Changing an antibody against a glutaredoxin family protein

The target is a glutaredoxin family protein from Micrococcaceae: MSSVQTPREIKLLVRSGCHLCLAAAKTLDEVTSRLGYTWQSVDIDEDPELLAQHSEEVPVLLVDGRVRDFWVIDAQRLESLLAG

The starting antibody Fv, numbered sequentially along VH and VL: VH: EVQLQESGPSLVKPSQTLSLTCSVTGDPSLVGALSWIRKFPGNKLEYMGYITKDGGTNYHPSLKSRISITRDTSKNQHYLQLSSVTTEDTATYYCANLVFSYWGEGTLVTVSA VL: DIVLTQSPATLSVTPGDSVSLSCRASQSVLFFLHWYQQKSHESPRLLIKYAMELESGIPSRFSGSGSGTDFTLSINSVETEDFGMYFCQQSKRLPYTFGGGTKLEIK

The predicted pose of the binder on its target:
């Protein structure tokens, strides 16, 4: 018997020219693949509202619609958020 | 180390449902979310969809009305069902982890009357 | 869907040659572009992730470059085990898509 929960939504806000974004993507790949989740990139240059809100803080980690980390993504904190 | 292995019938008749199993052996923690990809004659690869550990799915829009990806965690197995097949569904079918770094051996499925 | 166009379709070379394979995206995929090798009767093998990062265990004669819409896989001094198909794949936007492939064959 298993309980079906709403699947977790993991997004990384990125933009062109963001040299911290690659390292963040690698951290997300490492943590999410081991824990069995997926994540999606969101290119904020394609969304004026997100660009206005986040242009100076990319990469931004969103988990279930809430900002949880930015710039350098902490793998242990992400793991704790997803394991809980 | 982890191994992925597809299994199921190699021949399916048109209008039937294609059903495949992906068995995960070795260290299953290396394969969290699982994807299905197929390779058509002529070397065209097509992402079909994935399922995450918590049951979230994504399906290619062209297949969304016909595809189902499910899993049984107690058996370390994942399943692909593709309904209403035609000869255009003839392909080699692969399972892979979501970042596509581990792939199964692939299984050829022919759809023919 | 983001279309990835690979060129050339076939590249005939002698072992020891250095080659470049092209992948062009119909819209920007930033750095979310990956390269795979598939030899006859084998499954695809990941070579390069995120345009330029060499996957563990892949020989250093392979390298990747590019961003946005134009990407290149380079092989310095092709070895006999390198012949086969090469595919690019984007992960910026679902559905994930693959290029049509480049066949690297012995001249």

All structures and binding outcomes here are computed predictions, not measurements.

The first step changes VL phenylalanine 32 to histidine and VL arginine 93 to tryptophan. The phenylalanine rests on the target's Trp39 and Ser41, and the arginine forms a salt bridge with its Glu46. The variant is predicted to engage the target less strongly than the starting design, which remains the incumbent. Histidine keeps the ring's contacts and hydrogen-bonds to Ser41, but tryptophan finds no steady partner and the pose shifts. Either change could be responsible.

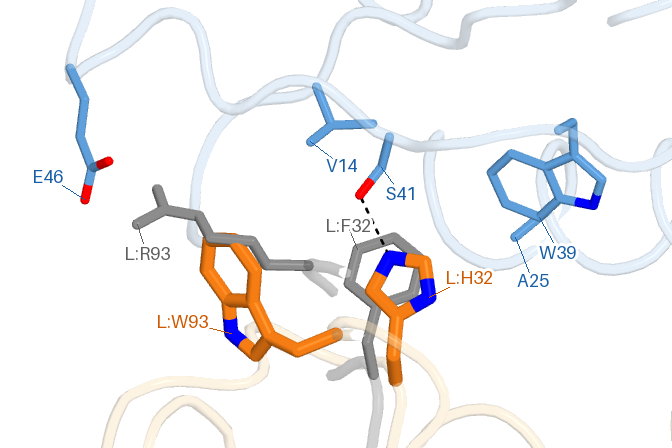
VL Phe32 to histidine and Arg93 to tryptophan near target Trp39, Ser41 and Glu46, with old side chains gray, new ones orange and target residues blue. The close-ups each come from a single predicted structure, whose polar contacts are dashed; a bond that most other predictions lack is treated as absent in the text.

Next comes VL tyrosine 50 to glutamate. The tyrosine lies across the target's helical Leu22, Ala25, Lys26 and Asp29, hydrogen-bonding to the last. Predicted affinity comes out far behind the incumbent's, and the change is dropped. The model cannot place this variant reliably. Glutamate probably covers the helix poorly and may repel Asp29.

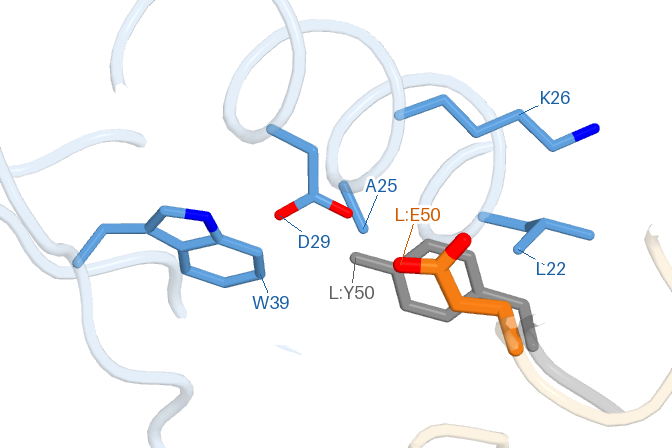
VL Tyr50 to glutamate, with target Leu22, Ala25, Lys26 and Asp29.

VL lysine 92 to tyrosine replaces a residue that forms salt bridges with target Asp43 and Glu46 and a backbone hydrogen bond with Ser41. Per the model, this probably impairs recognition, so lysine stays. Tyrosine only grazes those residues, and a neutral ring seems a poor substitute for a positive charge between acids.

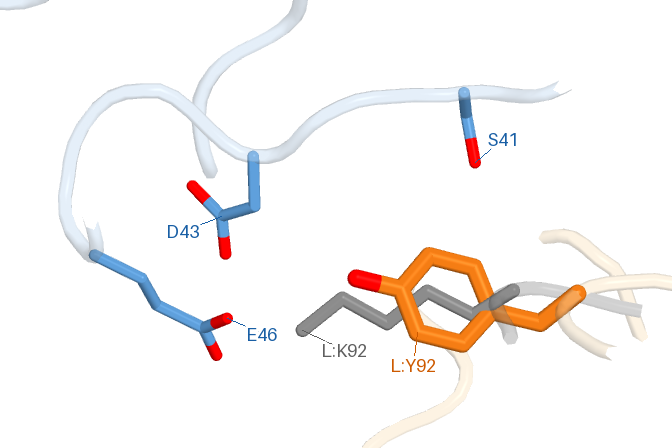
VL Lys92 to tyrosine, with target Ser41, Asp43 and Glu46.

The next step pairs VH valine 99 to alanine with VH serine 101 to threonine. The valine brushes target Asp29, while the serine has no stable contact. This form is predicted to perform on a par with the incumbent and is not kept. Neither new residue holds on to the target, so little appears to be at stake in these swaps.

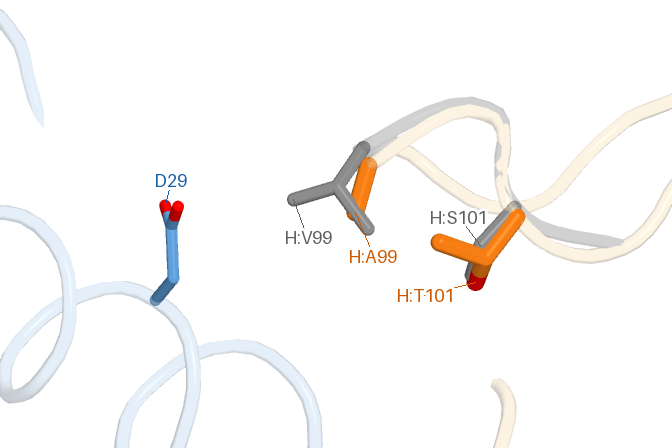
VH Val99 to alanine and Ser101 to threonine, with target Asp29.

VL arginine 93 to lysine keeps the charge of the residue paired with target Glu46. The modelled effect on engagement is negligible, and arginine is retained. Lysine makes no lasting contact, which suggests that this salt bridge is dispensable.

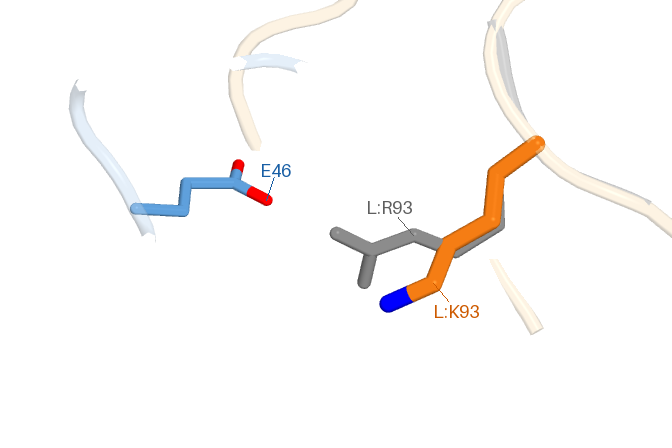
VL Arg93 to lysine, with target Glu46.

VH lysine 53 to methionine alters a residue that sits against target Gly36 and hydrogen-bonds to it, backbone to backbone. The target is expected to be bound about as well as before, and the incumbent stands. Methionine preserves both interactions, neither of which needs a charge.

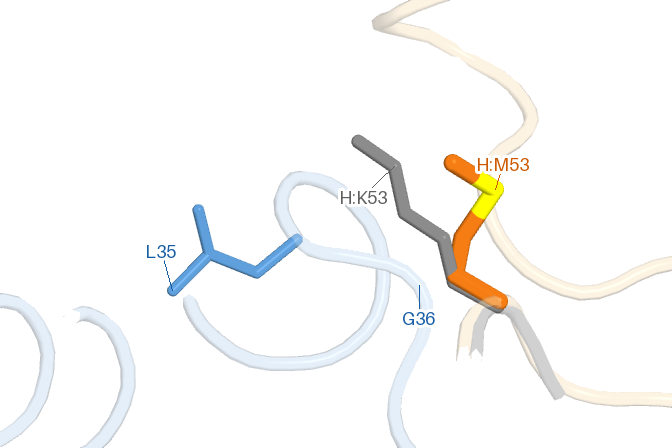
VH Lys53 to methionine, with target Leu35 and Gly36.

VL phenylalanine 32 to tryptophan enlarges the ring on the target's Trp39 and Ser41. The variant is predicted to engage far less strongly than the incumbent and is discarded. Tryptophan adds contacts with target Val14 and Ala25, while VH Asp54 loses its touch on target Tyr37. The contacts hardly explain so large a drop, though the bigger ring may disturb the fit.

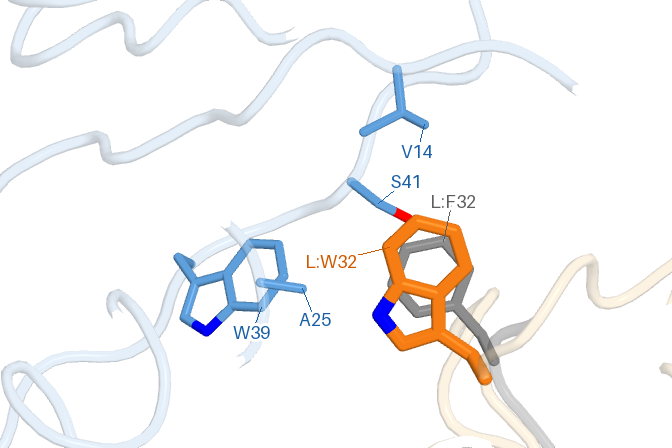
VL Phe32 to tryptophan, with target Val14, Ala25, Trp39 and Ser41.

Next door, VL phenylalanine 31 to tyrosine adds a hydroxyl to a ring nestled against target Cys21, Leu22 and Ala25. Computed affinity falls behind the incumbent's, so phenylalanine remains. Tyrosine hydrogen-bonds to the Leu22 backbone but leaves Ala25. This greasy patch seems to prefer a wholly nonpolar ring.

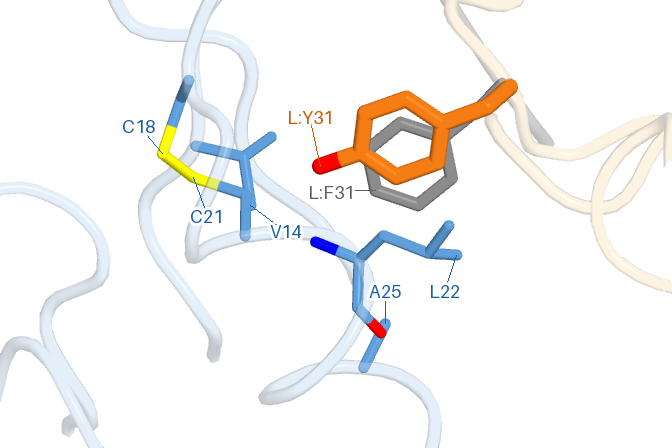
VL Phe31 to tyrosine, with target Cys21, Leu22 and Ala25.

VH valine 99 to proline revisits the CDR-H3 residue that skims target Asp29. According to the model, this probably enhances recognition, and the variant becomes the incumbent. Proline itself only brushes target Asp29 and Ser33, but VH Tyr50 and VL Tyr96 both gain hydrogen bonds to target Gln40. The benefit may be indirect, with proline's constrained backbone setting the loop's shape.

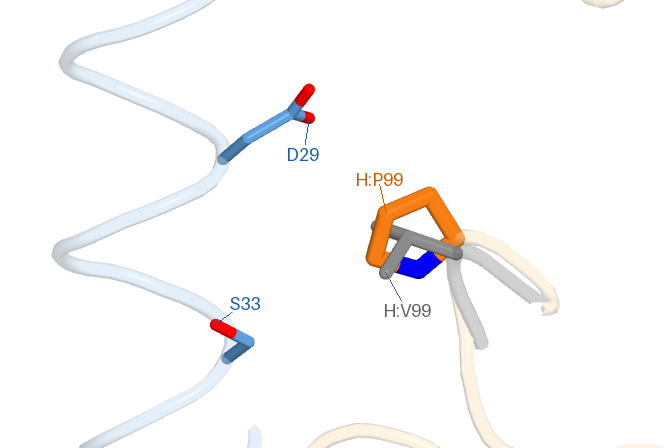
VH Val99 to proline, with target Asp29 and Ser33.

The following step combines VH proline 99 to alanine with VL glutamate 53 to serine. The proline lightly touches target Asp29 and Ser33, and the glutamate lies against Leu22 and forms a salt bridge with Lys26. This form performs far worse than the incumbent in the prediction, and both changes are dropped. Alanine keeps the light touches, serine offers Lys26 a neutral hydrogen bond, and the tyrosines' bonds to Gln40 vanish. Lost rigidity and lost charge pairing could both contribute.

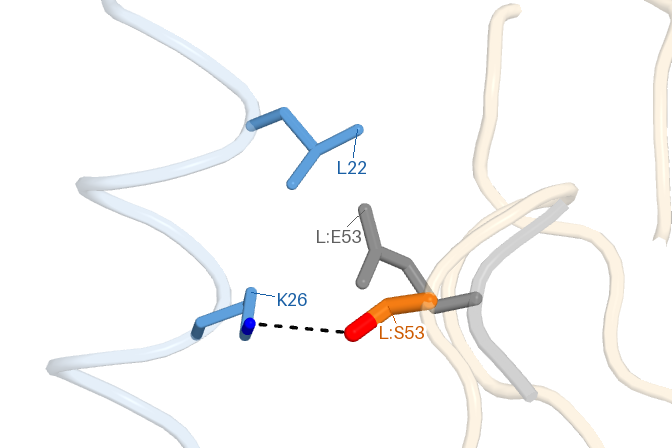
VL Glu53 to serine, with target Leu22 and Lys26.

VH glycine 56 to tryptophan arrives with VL glutamine 27 to tyrosine. The old residues make only glancing contact, with target Pro7 and Glu46 respectively. The predicted effect is reduced engagement, so neither change is kept. Tryptophan settles on Pro7 while VH Asp54 loses contact with it, and the new tyrosine finds no steady partner. Crowding near Pro7 is plausible, but neither change is tested alone.

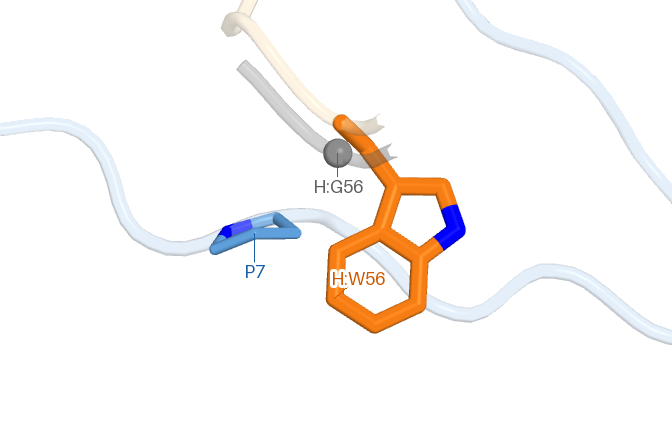
VH Gly56 to tryptophan, with target Pro7.

VL lysine 92 to asparagine puts a short amide in place of the charge bridging target Asp43 and Glu46. The target is expected to be bound far worse than by the incumbent, and lysine again stays. Asparagine keeps the backbone bond to target Ser41 and hydrogen-bonds to it through its side chain too, but the salt bridges are gone. As with tyrosine, the missing charge is the likely cost.

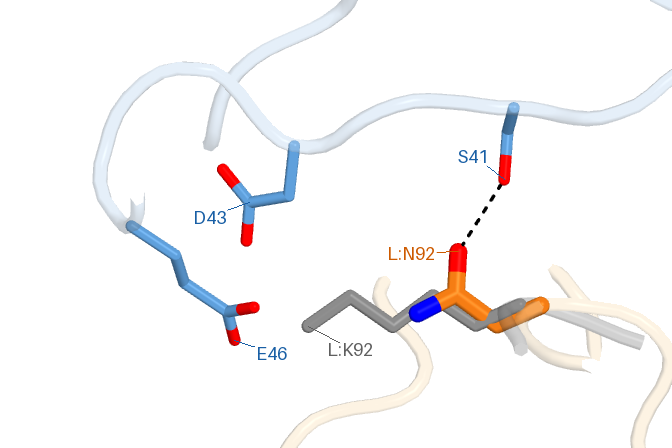
VL Lys92 to asparagine, with target Ser41, Asp43 and Glu46.

VH alanine 33 to asparagine swaps out a methyl group resting on target Thr38. The variant is modelled as engaging less strongly than the incumbent and is set aside. Asparagine trades Thr38 for contact with target Gly36 and a hydrogen bond to the Tyr37 backbone. A small side chain probably sits better this close to the target's main chain.

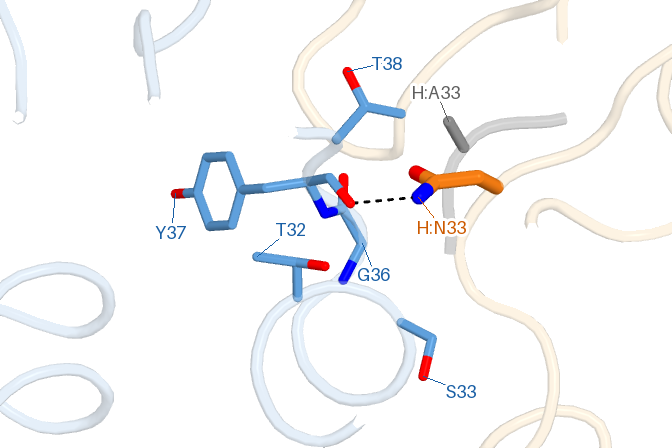
VH Ala33 to asparagine, with target Gly36, Tyr37 and Thr38.

VH lysine 53 to isoleucine is then paired with VH leucine 98 to serine. The lysine meets target Gly36, and the leucine leans on Thr38. Predicted affinity comes out ahead, making this the new incumbent. Isoleucine keeps the backbone bond to Gly36 and extends onto Tyr37, while serine just skims Ser33 and Thr38. VH Ser29 also gains a backbone hydrogen bond with target Arg34. A branched side chain and a less bulky CDR-H3 may let VH sit closer, though the credit cannot be divided.

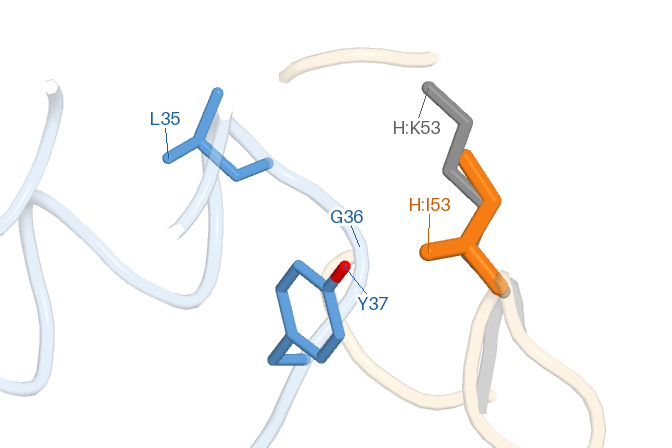
VH Lys53 to isoleucine, with target Leu35, Gly36 and Tyr37.

Another step makes VH valine 31 to isoleucine and VH glycine 56 to glutamate, at positions that graze target Ser33 and Pro7 respectively. Per the model, the pair probably impairs recognition, and it is not carried forward. Isoleucine still only grazes Ser33, and glutamate lies against Pro7. The contacts do not explain the loss, although both variants that replace this glycine fare worse.

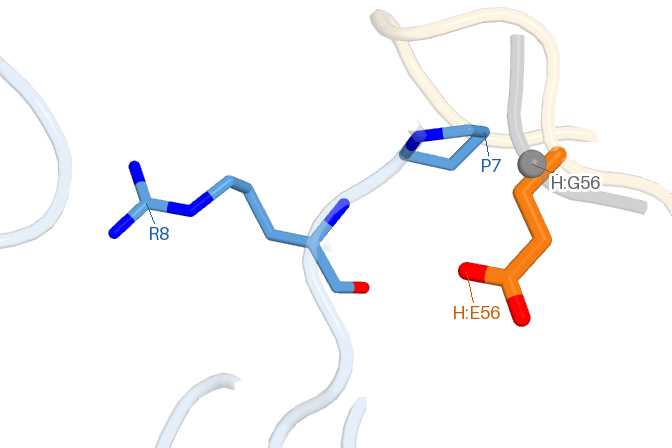
VH Gly56 to glutamate, with target Pro7 and Arg8.

VL leucine 94 to histidine changes a side chain lying against target Gln40. This form is computed to perform on a par with the incumbent, so leucine is kept. Histidine maintains the contact, while VL Tyr96 loses its hydrogen bond to Gln40. The site appears to tolerate a more polar residue.

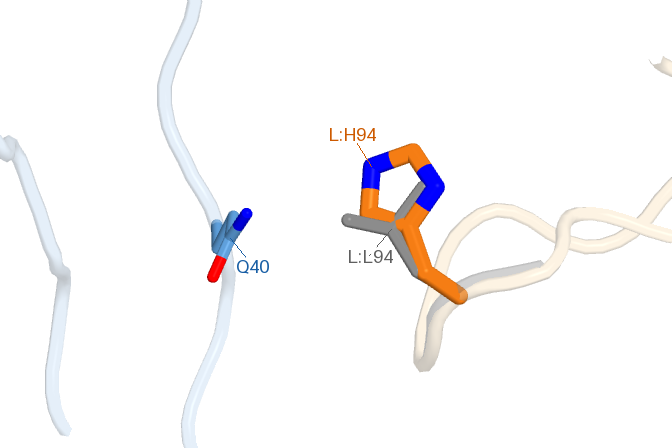
VL Leu94 to histidine, with target Gln40.

The best design carries VH Ile53, Ser98 and Pro99 with VL unchanged. It has a confidently modelled interface and is predicted to bind far better than the start: VH: EVQLQESGPSLVKPSQTLSLTCSVTGDPSLVGALSWIRKFPGNKLEYMGYITIDGGTNYHPSLKSRISITRDTSKNQHYLQLSSVTTEDTATYYCANSPFSYWGEGTLVTVSA VL: DIVLTQSPATLSVTPGDSVSLSCRASQSVLFFLHWYQQKSHESPRLLIKYAMELESGIPSRFSGSGSGTDFTLSINSVETEDFGMYFCQQSKRLPYTFGGGTKLEIK

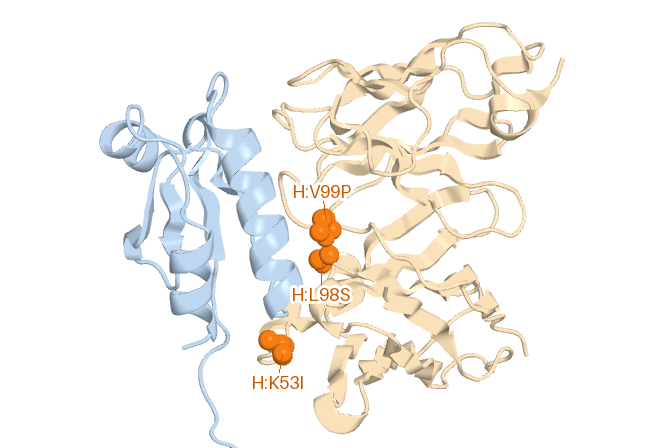
The final complex, with the target pale blue, the binder pale orange and the side chains that differ from the start as orange spheres.

For this target, the predictions favor aromatic rings of the right size on VL: Phe31 against the target's Cys21, Leu22 and Ala25, Phe32 against its Val14, Trp39 and Ser41, and Tyr50 along the helix to Asp29. They favor a positive charge at VL position 92, facing target Asp43 and Glu46, while the neighboring positions 93 and 94 allow some substitution. VL Glu53, opposite target Lys26, looks worth keeping, though it is never changed alone.

On VH, they favor backbone hydrogen bonds along the target's Ser33 to Tyr37, with a small residue at position 33, proline at 99, and isoleucine at 53 together with serine at 98. Glycine is the cautious choice at VH position 56. The changes to avoid are an acid at VL position 50, a neutral residue at VL 92, a larger ring at VL 32, and polar additions at VL 31 or VH 33, where a new hydrogen bond still comes with weaker predicted binding.